User: The target is a DUF6483 family protein from Clostridia.

Target sequence: MVVKINIYKSIGEVVRNMGKILLKNQDINLDTASSSDFIAIILKGLILQKEYNKAENILFDEIEKNKSDQMYKIALDFYEVLSEKSNEELLEGNFSKEEILQGLKDIEAIFNKR

Starting antibody Fv, numbered sequentially along each chain: VH: QVQLVQSGAEVKKPGASVKVSCKASGYTFTNHQLNWVRQATGQGLEWMGWISPYTGHTGYAQKFQGRVTMTRNTSISTAYMELSSLRSEDTAVYYCARGLRSRSLGQLAYWGQGTTVTVSS VL: QSVLTQPPSVSAAPGQKVTISCSGSSSNIGGFSVSWYQQLPGTAPKLLIYDDNKRPSGIPDRFSGSKSGTSATLGITGLQTGDEADYYCGTDDDSGSLQGVFGGGTKLTVL

This is the structural model for those sequences.
Amino acid sequence: MVVKINIYKSIGEVVRNMGKILLKNQDINLDTASSSDFIAIILKGLILQKEYNKAENILFDEIEKNKSDQMYKIALDFYEVLSEKSNEELLEGNFSKEEILQGLKDIEAIFNKR
Amino acid sequence: QVQLVQSGAEVKKPGASVKVSCKASGYTFTNHQLNWVRQATGQGLEWMGWISPYTGHTGYAQKFQGRVTMTRNTSISTAYMELSSLRSEDTAVYYCARGLRSRSLGQLAYWGQGTTVTVSS
Amino acid sequence: QSVLTQPPSVSAAPGQKVTISCSGSSSNIGGFSVSWYQQLPGTAPKLLIYDDNKRPSGIPDRFSGSKSGTSATLGITGLQTGDEADYYCGTDDDSGSLQGVFGGGTKLTVL
Repeated sequence: MVVKINIYKSIGEVVRNMGKILLKNQDINLDTASSSDFIAIILKGLILQKEYNKAENILFDEIEKNKSDQMYKIALDFYEVLSEKSNEELLEGNFSKEEILQGLKDIEAIFNKR
Repeated sequence: QVQLVQSGAEVKKPGASVKVSCKASGYTFTNHQLNWVRQATGQGLEWMGWISPYTGHTGYAQKFQGRVTMTRNTSISTAYMELSSLRSEDTAVYYCARGLRSRSLGQLAYWGQGTTVTVSS
Repeated sequence: QSVLTQPPSVSAAPGQKVTISCSGSSSNIGGFSVSWYQQLPGTAPKLLIYDDNKRPSGIPDRFSGSKSGTSATLGITGLQTGDEADYYCGTDDDSGSLQGVFGGGTKLTVL
């Protein structure tokens, strides 16, 4: 699902607007609406807001429900984006390169490298 | 600085329920999973489950499925563990604990002081 | 039965070295980071070692951790009477749903 946005709006605003839309639809079961595409968008929005810990929590919560190849790719992409950030930017979100490395190790263990 | 302060001791009869609280401070409550661990007298540590305060999502050890409910109130930075259909073997000290990272079931760096629950006739 | 196996007790004299083993499987120690906890009588557990071999701030370097395959080891050198405690290993386990697991605990006596 794609929400039209002003080019100056952050991905975080798109994610918040999608959350409002989903909550507004009273007949939608959020569990059945939680697709991998929605998770990837939510993670990108949280990364933009430097909410790295919340993003990591959502990533692993979804992996518990859905250990698919698509979720594995989303997890690897998530940590790749974070690994490109400076130590200073990670620290602003109460995160570190150590946590990135540990997160990747956990992902590989959970998915057994297949 | 990180503190987890738990509610006081409880004495319960078999068949009752108990709800233990864990108030967090010194960090952003919604950034980290909280775990519940119990320990019967003279016994080892037993992991019960986790809650993600941001989402409310939980994972429970199979032994406690159907009897345990973990919840939270983010406005007061407090997590709760409720155990129903109590038996004498549920007599234990119950701890809340937080890991070093946003998500971690092991590596529990911060522990509450423990809440003694005694189940007796 | 604990998922992770530890000896029930160990002992050594003050100033000596002791090791405590923790044996698991590929679904836990083999894939996930190991932590160690010290529990003094009447207190909550305290994290001694995380990520297999790292010490939190304030833990002296006479405490060490290592991991090989599906086994982990806590080492304590320069034993002091204040080290008398129960020691637990812990890690994640994914043999079913992802869960935390602990060893059965080891009572250390300093004689």

Expert: All structures here are modeled, so every effect on binding is a prediction rather than a measurement.

User: What does heavy Arg103Tyr do in the first round?

Expert: Predicted binding is weaker, so the starting design stays. Arginine rests against target Phe60 and forms a salt bridge with Asp106. Tyrosine contacts both, plus Glu56, but offers Asp106 only a hydrogen bond. Losing the charge pair may be the cost in this setting.

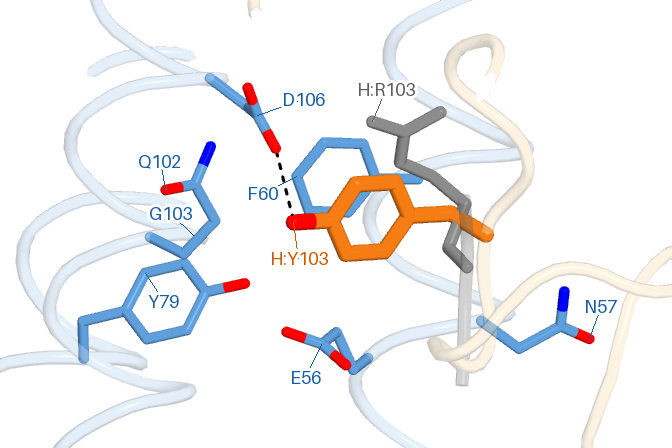
Heavy Arg103Tyr, with the old side chain gray, the new one orange and target residues, including Glu56, Phe60 and Asp106, blue. Throughout, dashed lines are the polar contacts of just the one model drawn; the text follows the consensus of the predictions, so the two can differ.

User: What about heavy Thr55Glu + heavy Ser102Gly + light Asp51Thr?

Expert: Predicted binding is much weaker, and no reliable bound structure emerges. Heavy Thr55 normally hydrogen-bonds to target Asp61, which glutamate could repel, while glycine removes the hydroxyl that bonds to target Glu56 and Glu99. Light Asp51 only grazes target Gln102. The three effects cannot be separated.

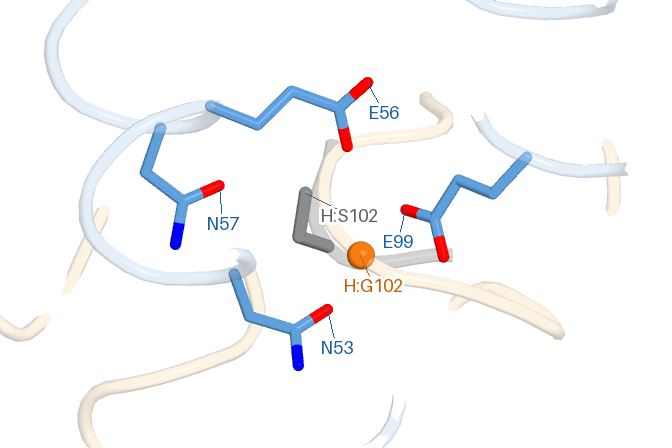
Heavy Ser102Gly, overlaid on the earlier pose, with target Asn53, Glu56, Asn57 and Glu99.

User: And heavy Asn31Asp + heavy Ser104Ala + light Ser33Asp?

Expert: This is far inferior by the score. Heavy Asp31 turns a hydrogen bond with target Lys54 into a salt bridge but sits near the negative Glu51. Light Asp33 adds a salt bridge to target Lys105, and heavy position 104 makes no lasting contact either way. These contacts do not explain so large a drop.

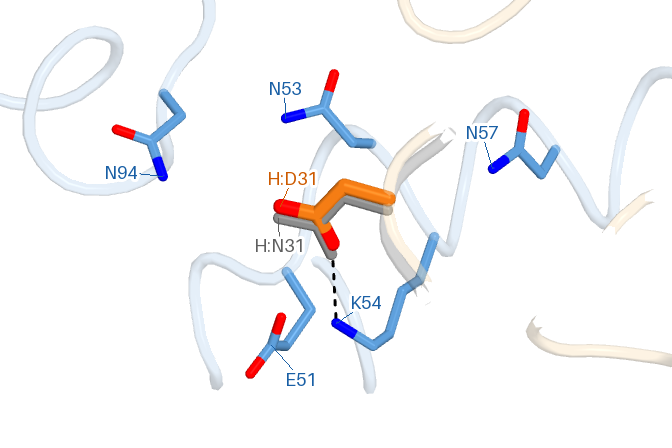
Heavy Asn31Asp with target Glu51, Asn53, Lys54 and Asn57.

User: How does light Phe32Val fare?

Expert: Predicted binding is much weaker, and the antibody cannot be placed with confidence. The phenylalanine ring lies against target Ala109 and Ile110, a hydrophobic patch that valine is probably too short to cover.

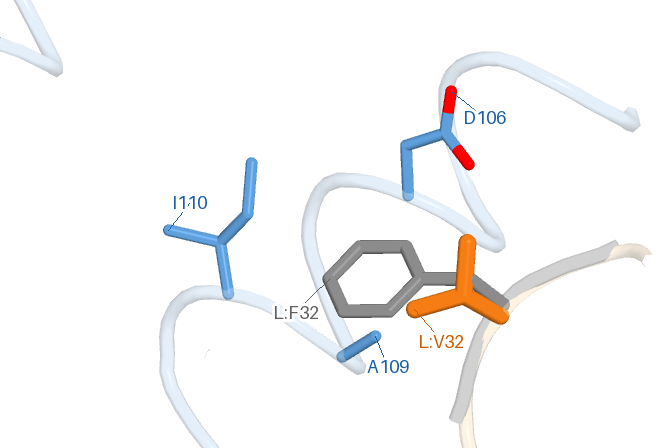
Light Phe32Val, overlaid on the earlier pose, with target Asp106, Ala109 and Ile110.

User: What happens with heavy Gln33Arg + heavy Tyr54Phe?

Expert: Predicted binding is stronger, making this the best design so far. Glutamine only brushes target Asn57 and Asp61, whereas the longer, positive arginine forms a salt bridge with Asp61. Phenylalanine keeps tyrosine's contacts with target Lys54 and Ile58 and adds Gln26, Asp27 and Ile28, including a backbone hydrogen bond to Ile28. Either substitution could supply the gain, and both carry forward.

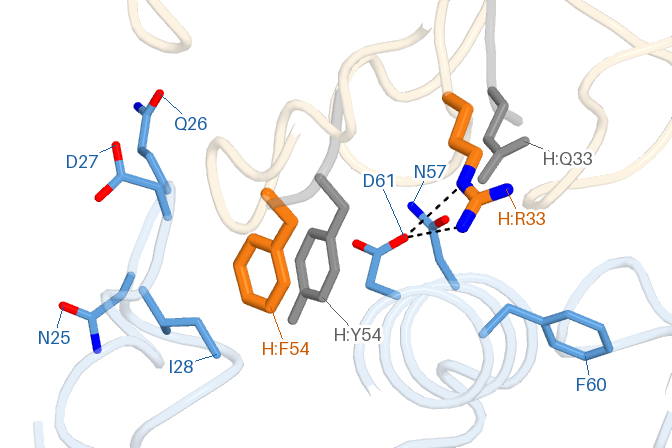
Heavy Gln33Arg + heavy Tyr54Phe with target Gln26, Asp27, Ile28, Asn57 and Asp61.

User: What does light Gln99Lys do on that design?

Expert: The score is essentially unchanged, and the substitution is not kept. Neither side chain holds a steady contact with the target.

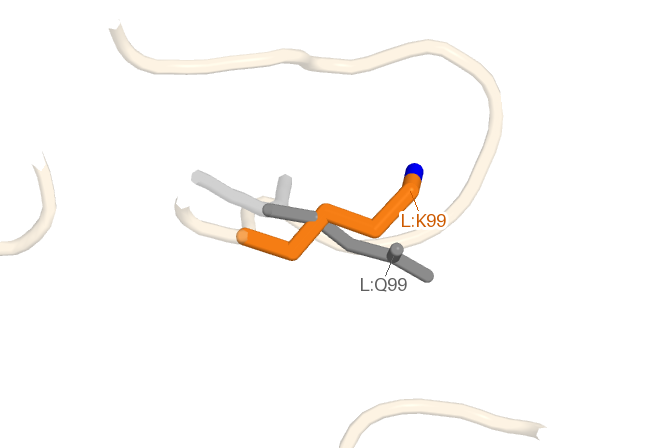
Light Gln99Lys, with no target residue near enough to draw.

User: And heavy Arg33Leu + light Asp51Leu?

Expert: The pair is far inferior by the score and yields no dependable pose. Leucine cannot replace the salt bridge from heavy Arg33 to target Asp61, a plausible cause. However, light Asp51, which touches target Gln102 and lies near Glu98, changes too.

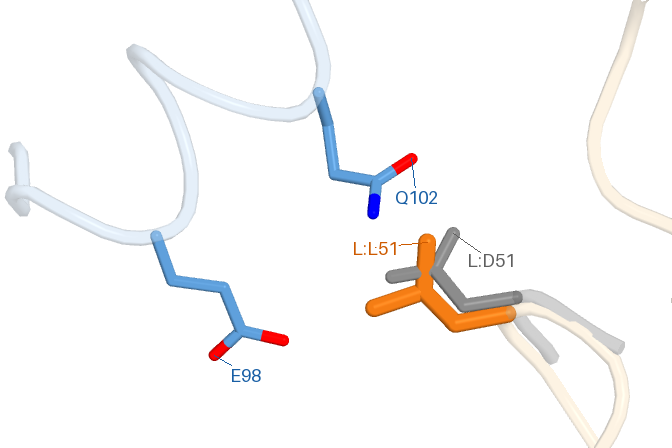
Light Asp51Leu, overlaid on the earlier pose, with target Glu98 and Gln102.

User: What comes of heavy Ser52Asn?

Expert: It is superior by the score and joins the best design so far. Both side chains hydrogen-bond to target Asp61. Nearby, heavy Phe54 gains target Leu46 while losing Gln26, Asp27 and its backbone bond to Ile28, and heavy Thr74 gains a hydrogen bond to target Gln26. Asparagine may seat the loop better, though the contacts give no clear reason.

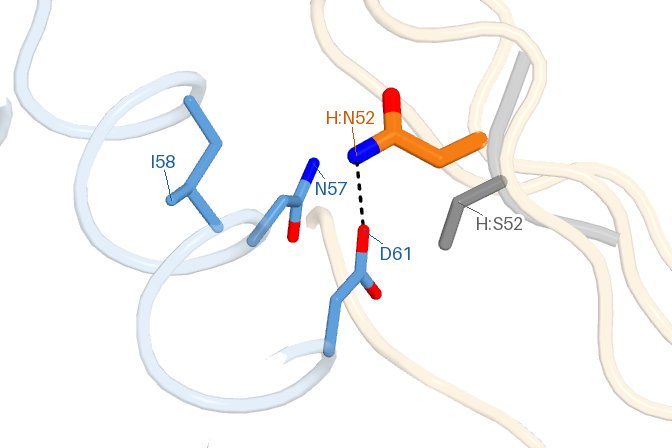
Heavy Ser52Asn with target Asn57, Ile58 and Asp61.

User: How about heavy Leu105Arg?

Expert: Predicted binding stays about level, so leucine remains. Arginine forms a salt bridge with target Glu64 where leucine has no stable contact. An exposed charge pair may barely repay the cost of displacing water.

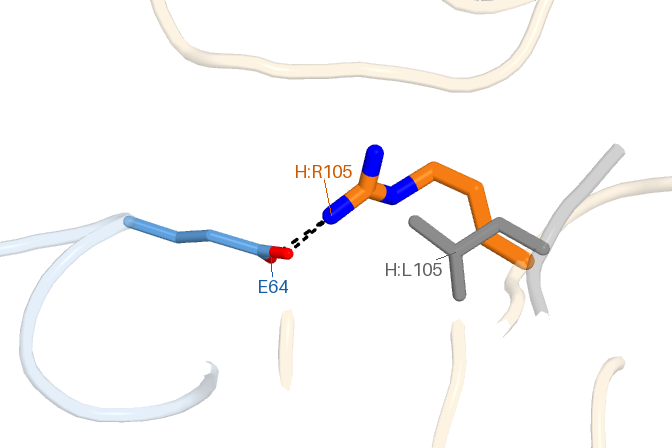
Heavy Leu105Arg with target Glu64.

User: What does the round with heavy Arg33Tyr + light Gly31Tyr + light Asp51Leu show?

Expert: Predicted binding is much weaker. Heavy Tyr33 touches target Asn57 but reduces the salt bridge with Asp61 to a hydrogen bond. Light Tyr31 lies against target Ala109 and Lys113, where glycine offers little, and light Leu51 meets target Gln102. The added packing may not offset the lost charge, but both rounds that remove heavy Arg33 also include light Asp51Leu, so the cause is unresolved.

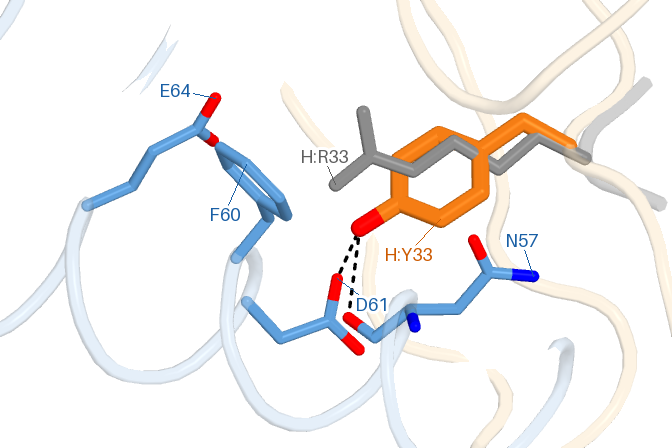
Heavy Arg33Tyr with target Asn57, Phe60, Asp61 and Glu64.

User: And heavy His57Lys + light Asp94Ser?

Expert: There is little change by the score, and neither is kept. Histidine only skims the target, while lysine contacts target Asp61 but approaches the positive Lys65. Light Ser94 gives up a salt bridge to target Lys113. Gains and losses may cancel.

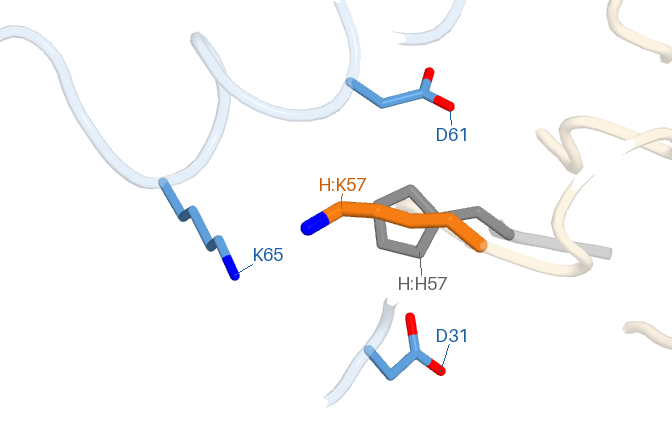
Heavy His57Lys with target Asp31, Asp61 and Lys65.

User: What about heavy Thr30Ser + heavy Arg103Ser + light Ser33Gly?

Expert: This combination is inferior by the score. Heavy Ser30 preserves the hydrogen bond to target Lys54. Heavy Ser103 still touches target Phe60 but loses arginine's salt bridges to Glu56 and Asp106, although heavy Arg101 picks them up. Light Gly33 loses the hydrogen bond to target Gln102. The trimming at these latter two positions is the likelier cost.

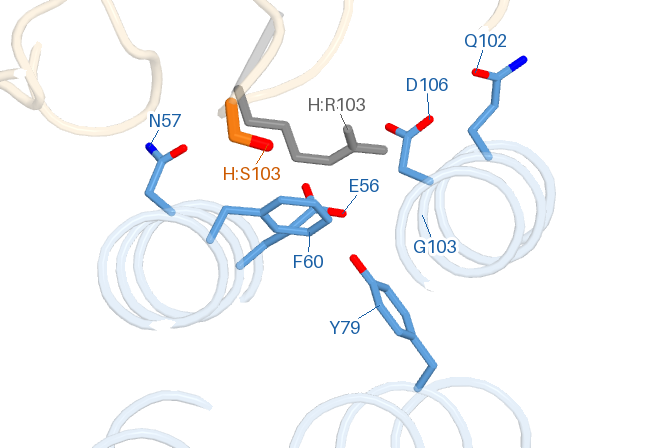
Heavy Arg103Ser with target Glu56, Asn57, Phe60 and Asp106.

User: How does heavy Asn31Trp + heavy Arg101Thr fare?

Expert: Predicted binding is far weaker, with the bound arrangement left uncertain. Asparagine fits against target Asn53, Lys54 and Asn57, where tryptophan may be too bulky. Arginine pairs with target Glu98 and lies along Glu99 and Gln102, a role that short, neutral threonine is unlikely to fill.

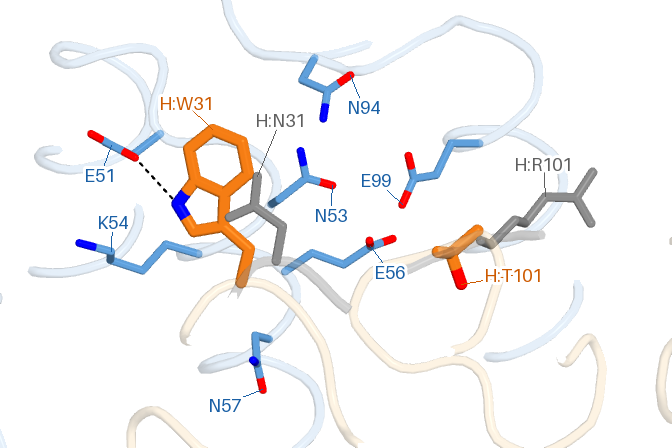
Heavy Asn31Trp + heavy Arg101Thr with target Asn53, Lys54, Asn57 and Glu99.

User: What happens with heavy Asn31Asp + heavy His57Asp + heavy Arg103Tyr?

Expert: Predicted binding is stronger, and all three enter the best design so far. Heavy Asp31 trades a hydrogen bond for a salt bridge with target Lys54. Heavy Asp57 replaces histidine's glancing contacts with a salt bridge to target Lys65, despite the nearby Asp61. Heavy Tyr103 loses arginine's salt bridges but covers target Glu56, Phe60 and Asp106 and hydrogen-bonds to Asp106.

Two of these substitutions appear in earlier, inferior designs. Heavy His57Asp or the changed surroundings could make the difference, but no variant isolates it.

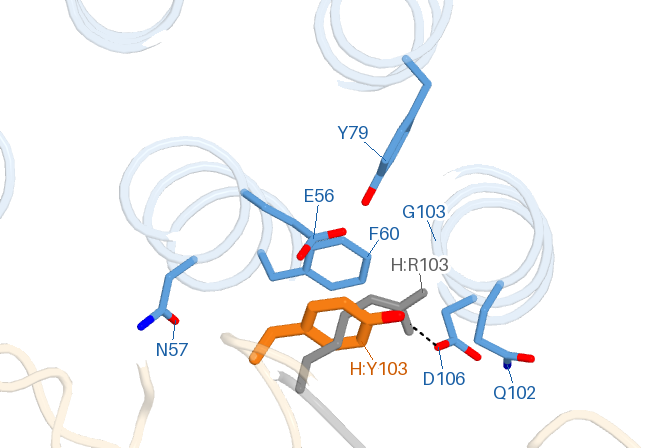
Heavy Arg103Tyr with target Glu56, Phe60 and Asp106.

User: And light Ser33Asp + light Ser97Thr?

Expert: The score barely moves, so neither carries forward. Light Asp33 keeps serine's hydrogen bond to target Gln102 and pairs with Lys105, but sits near the negative Asp106. Light position 97 has no persistent contact before or after.

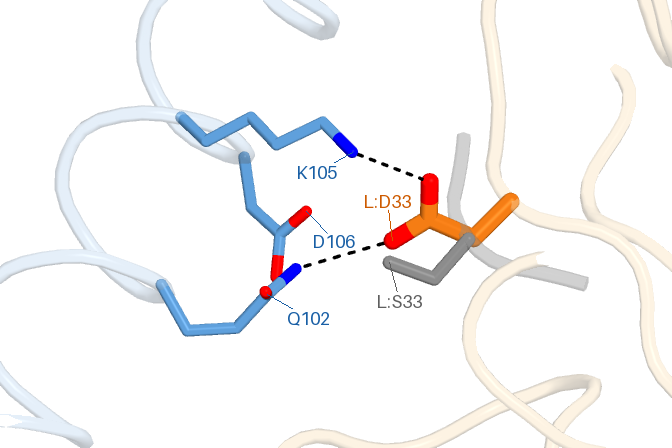
Light Ser33Asp with target Gln102, Lys105 and Asp106.

User: What about light Ser33Asp + light Pro56Ala + light Gln99Lys?

Expert: Predicted binding is comparable, and the best design so far stands. Aspartate makes the same contacts as in the previous round, and the other two positions have no steady hold on the target in either form.

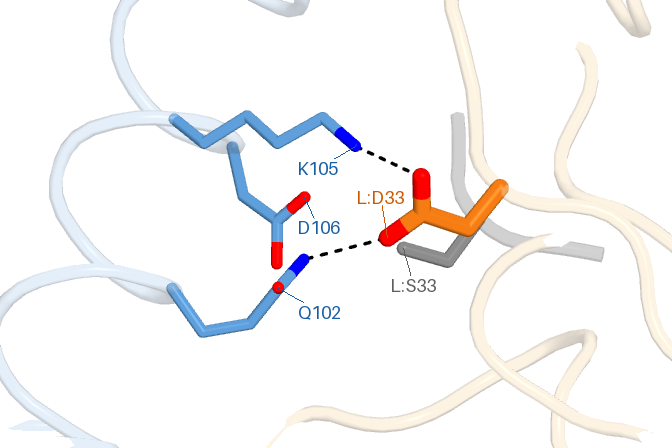
Light Ser33Asp beside target Gln102, Lys105 and Asp106.

User: What does light Ser33Asp do alone?

Expert: It is about even by the score, so serine stays. Aspartate pairs with target Lys105 but loses the hydrogen bond to Gln102 and lies near Asp106. Light Asp52 also loses its own bridge to that lysine, so the new attraction may simply replace an old one.

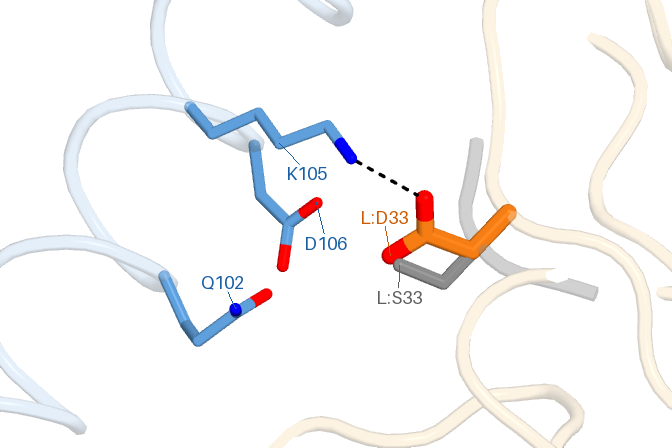
Light Ser33Asp near target Gln102, Lys105 and Asp106.

User: Which design is best overall, and what does this target want?

Expert: The best carries Asn31Asp + Gln33Arg + Ser52Asn + Tyr54Phe + His57Asp + Arg103Tyr, all in the heavy chain. Its predicted binding is far stronger than the starting design's, and its interface is modeled with confidence.

Final sequence: VH: QVQLVQSGAEVKKPGASVKVSCKASGYTFTDHRLNWVRQATGQGLEWMGWINPFTGDTGYAQKFQGRVTMTRNTSISTAYMELSSLRSEDTAVYYCARGLRSYSLGQLAYWGQGTTVTVSS VL: QSVLTQPPSVSAAPGQKVTISCSGSSSNIGGFSVSWYQQLPGTAPKLLIYDDNKRPSGIPDRFSGSKSGTSATLGITGLQTGDEADYYCGTDDDSGSLQGVFGGGTKLTVL

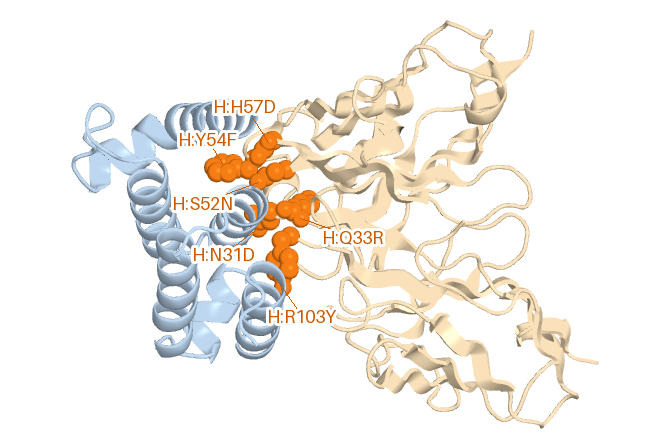
The whole final complex, with the target pale blue, the binder pale orange and side chains that differ from the start as orange spheres.

The predictions favor a polar network around target Asn57, Asp61 and Glu64, with positive heavy Arg33 reaching all three and heavy Asn52 bonding to Asp61 beside the ring of heavy Trp50. Heavy Ser52Asn is the only substitution that improves the score alone. Acidic side chains at heavy positions 31 and 57 meet target Lys54 and Lys65, while the small hydroxyl side chains of heavy Ser102 and light Ser33 bond to target Glu56 and Gln102, respectively. Light Asp52 and light Lys54 complement target Lys105 and Glu98.

Aromatic rings supply much of the packing: heavy Phe54 on target Leu46 and Ile58, light Phe32 on target Ala109 and Ile110, and heavy Tyr103 on target Phe60, although that tyrosine is favored only in combination.

The predictions argue most directly against shrinking light Phe32. Combined substitutions also caution against removing heavy Arg33 or Arg101, putting bulk at heavy 31, glutamate at heavy 55 or leucine at light 51, and cutting back heavy 102 or 103. An extra salt bridge from heavy 105 or light 33 brings no predicted gain, so each new charge needs weighing against its neighbors and the contacts it displaces.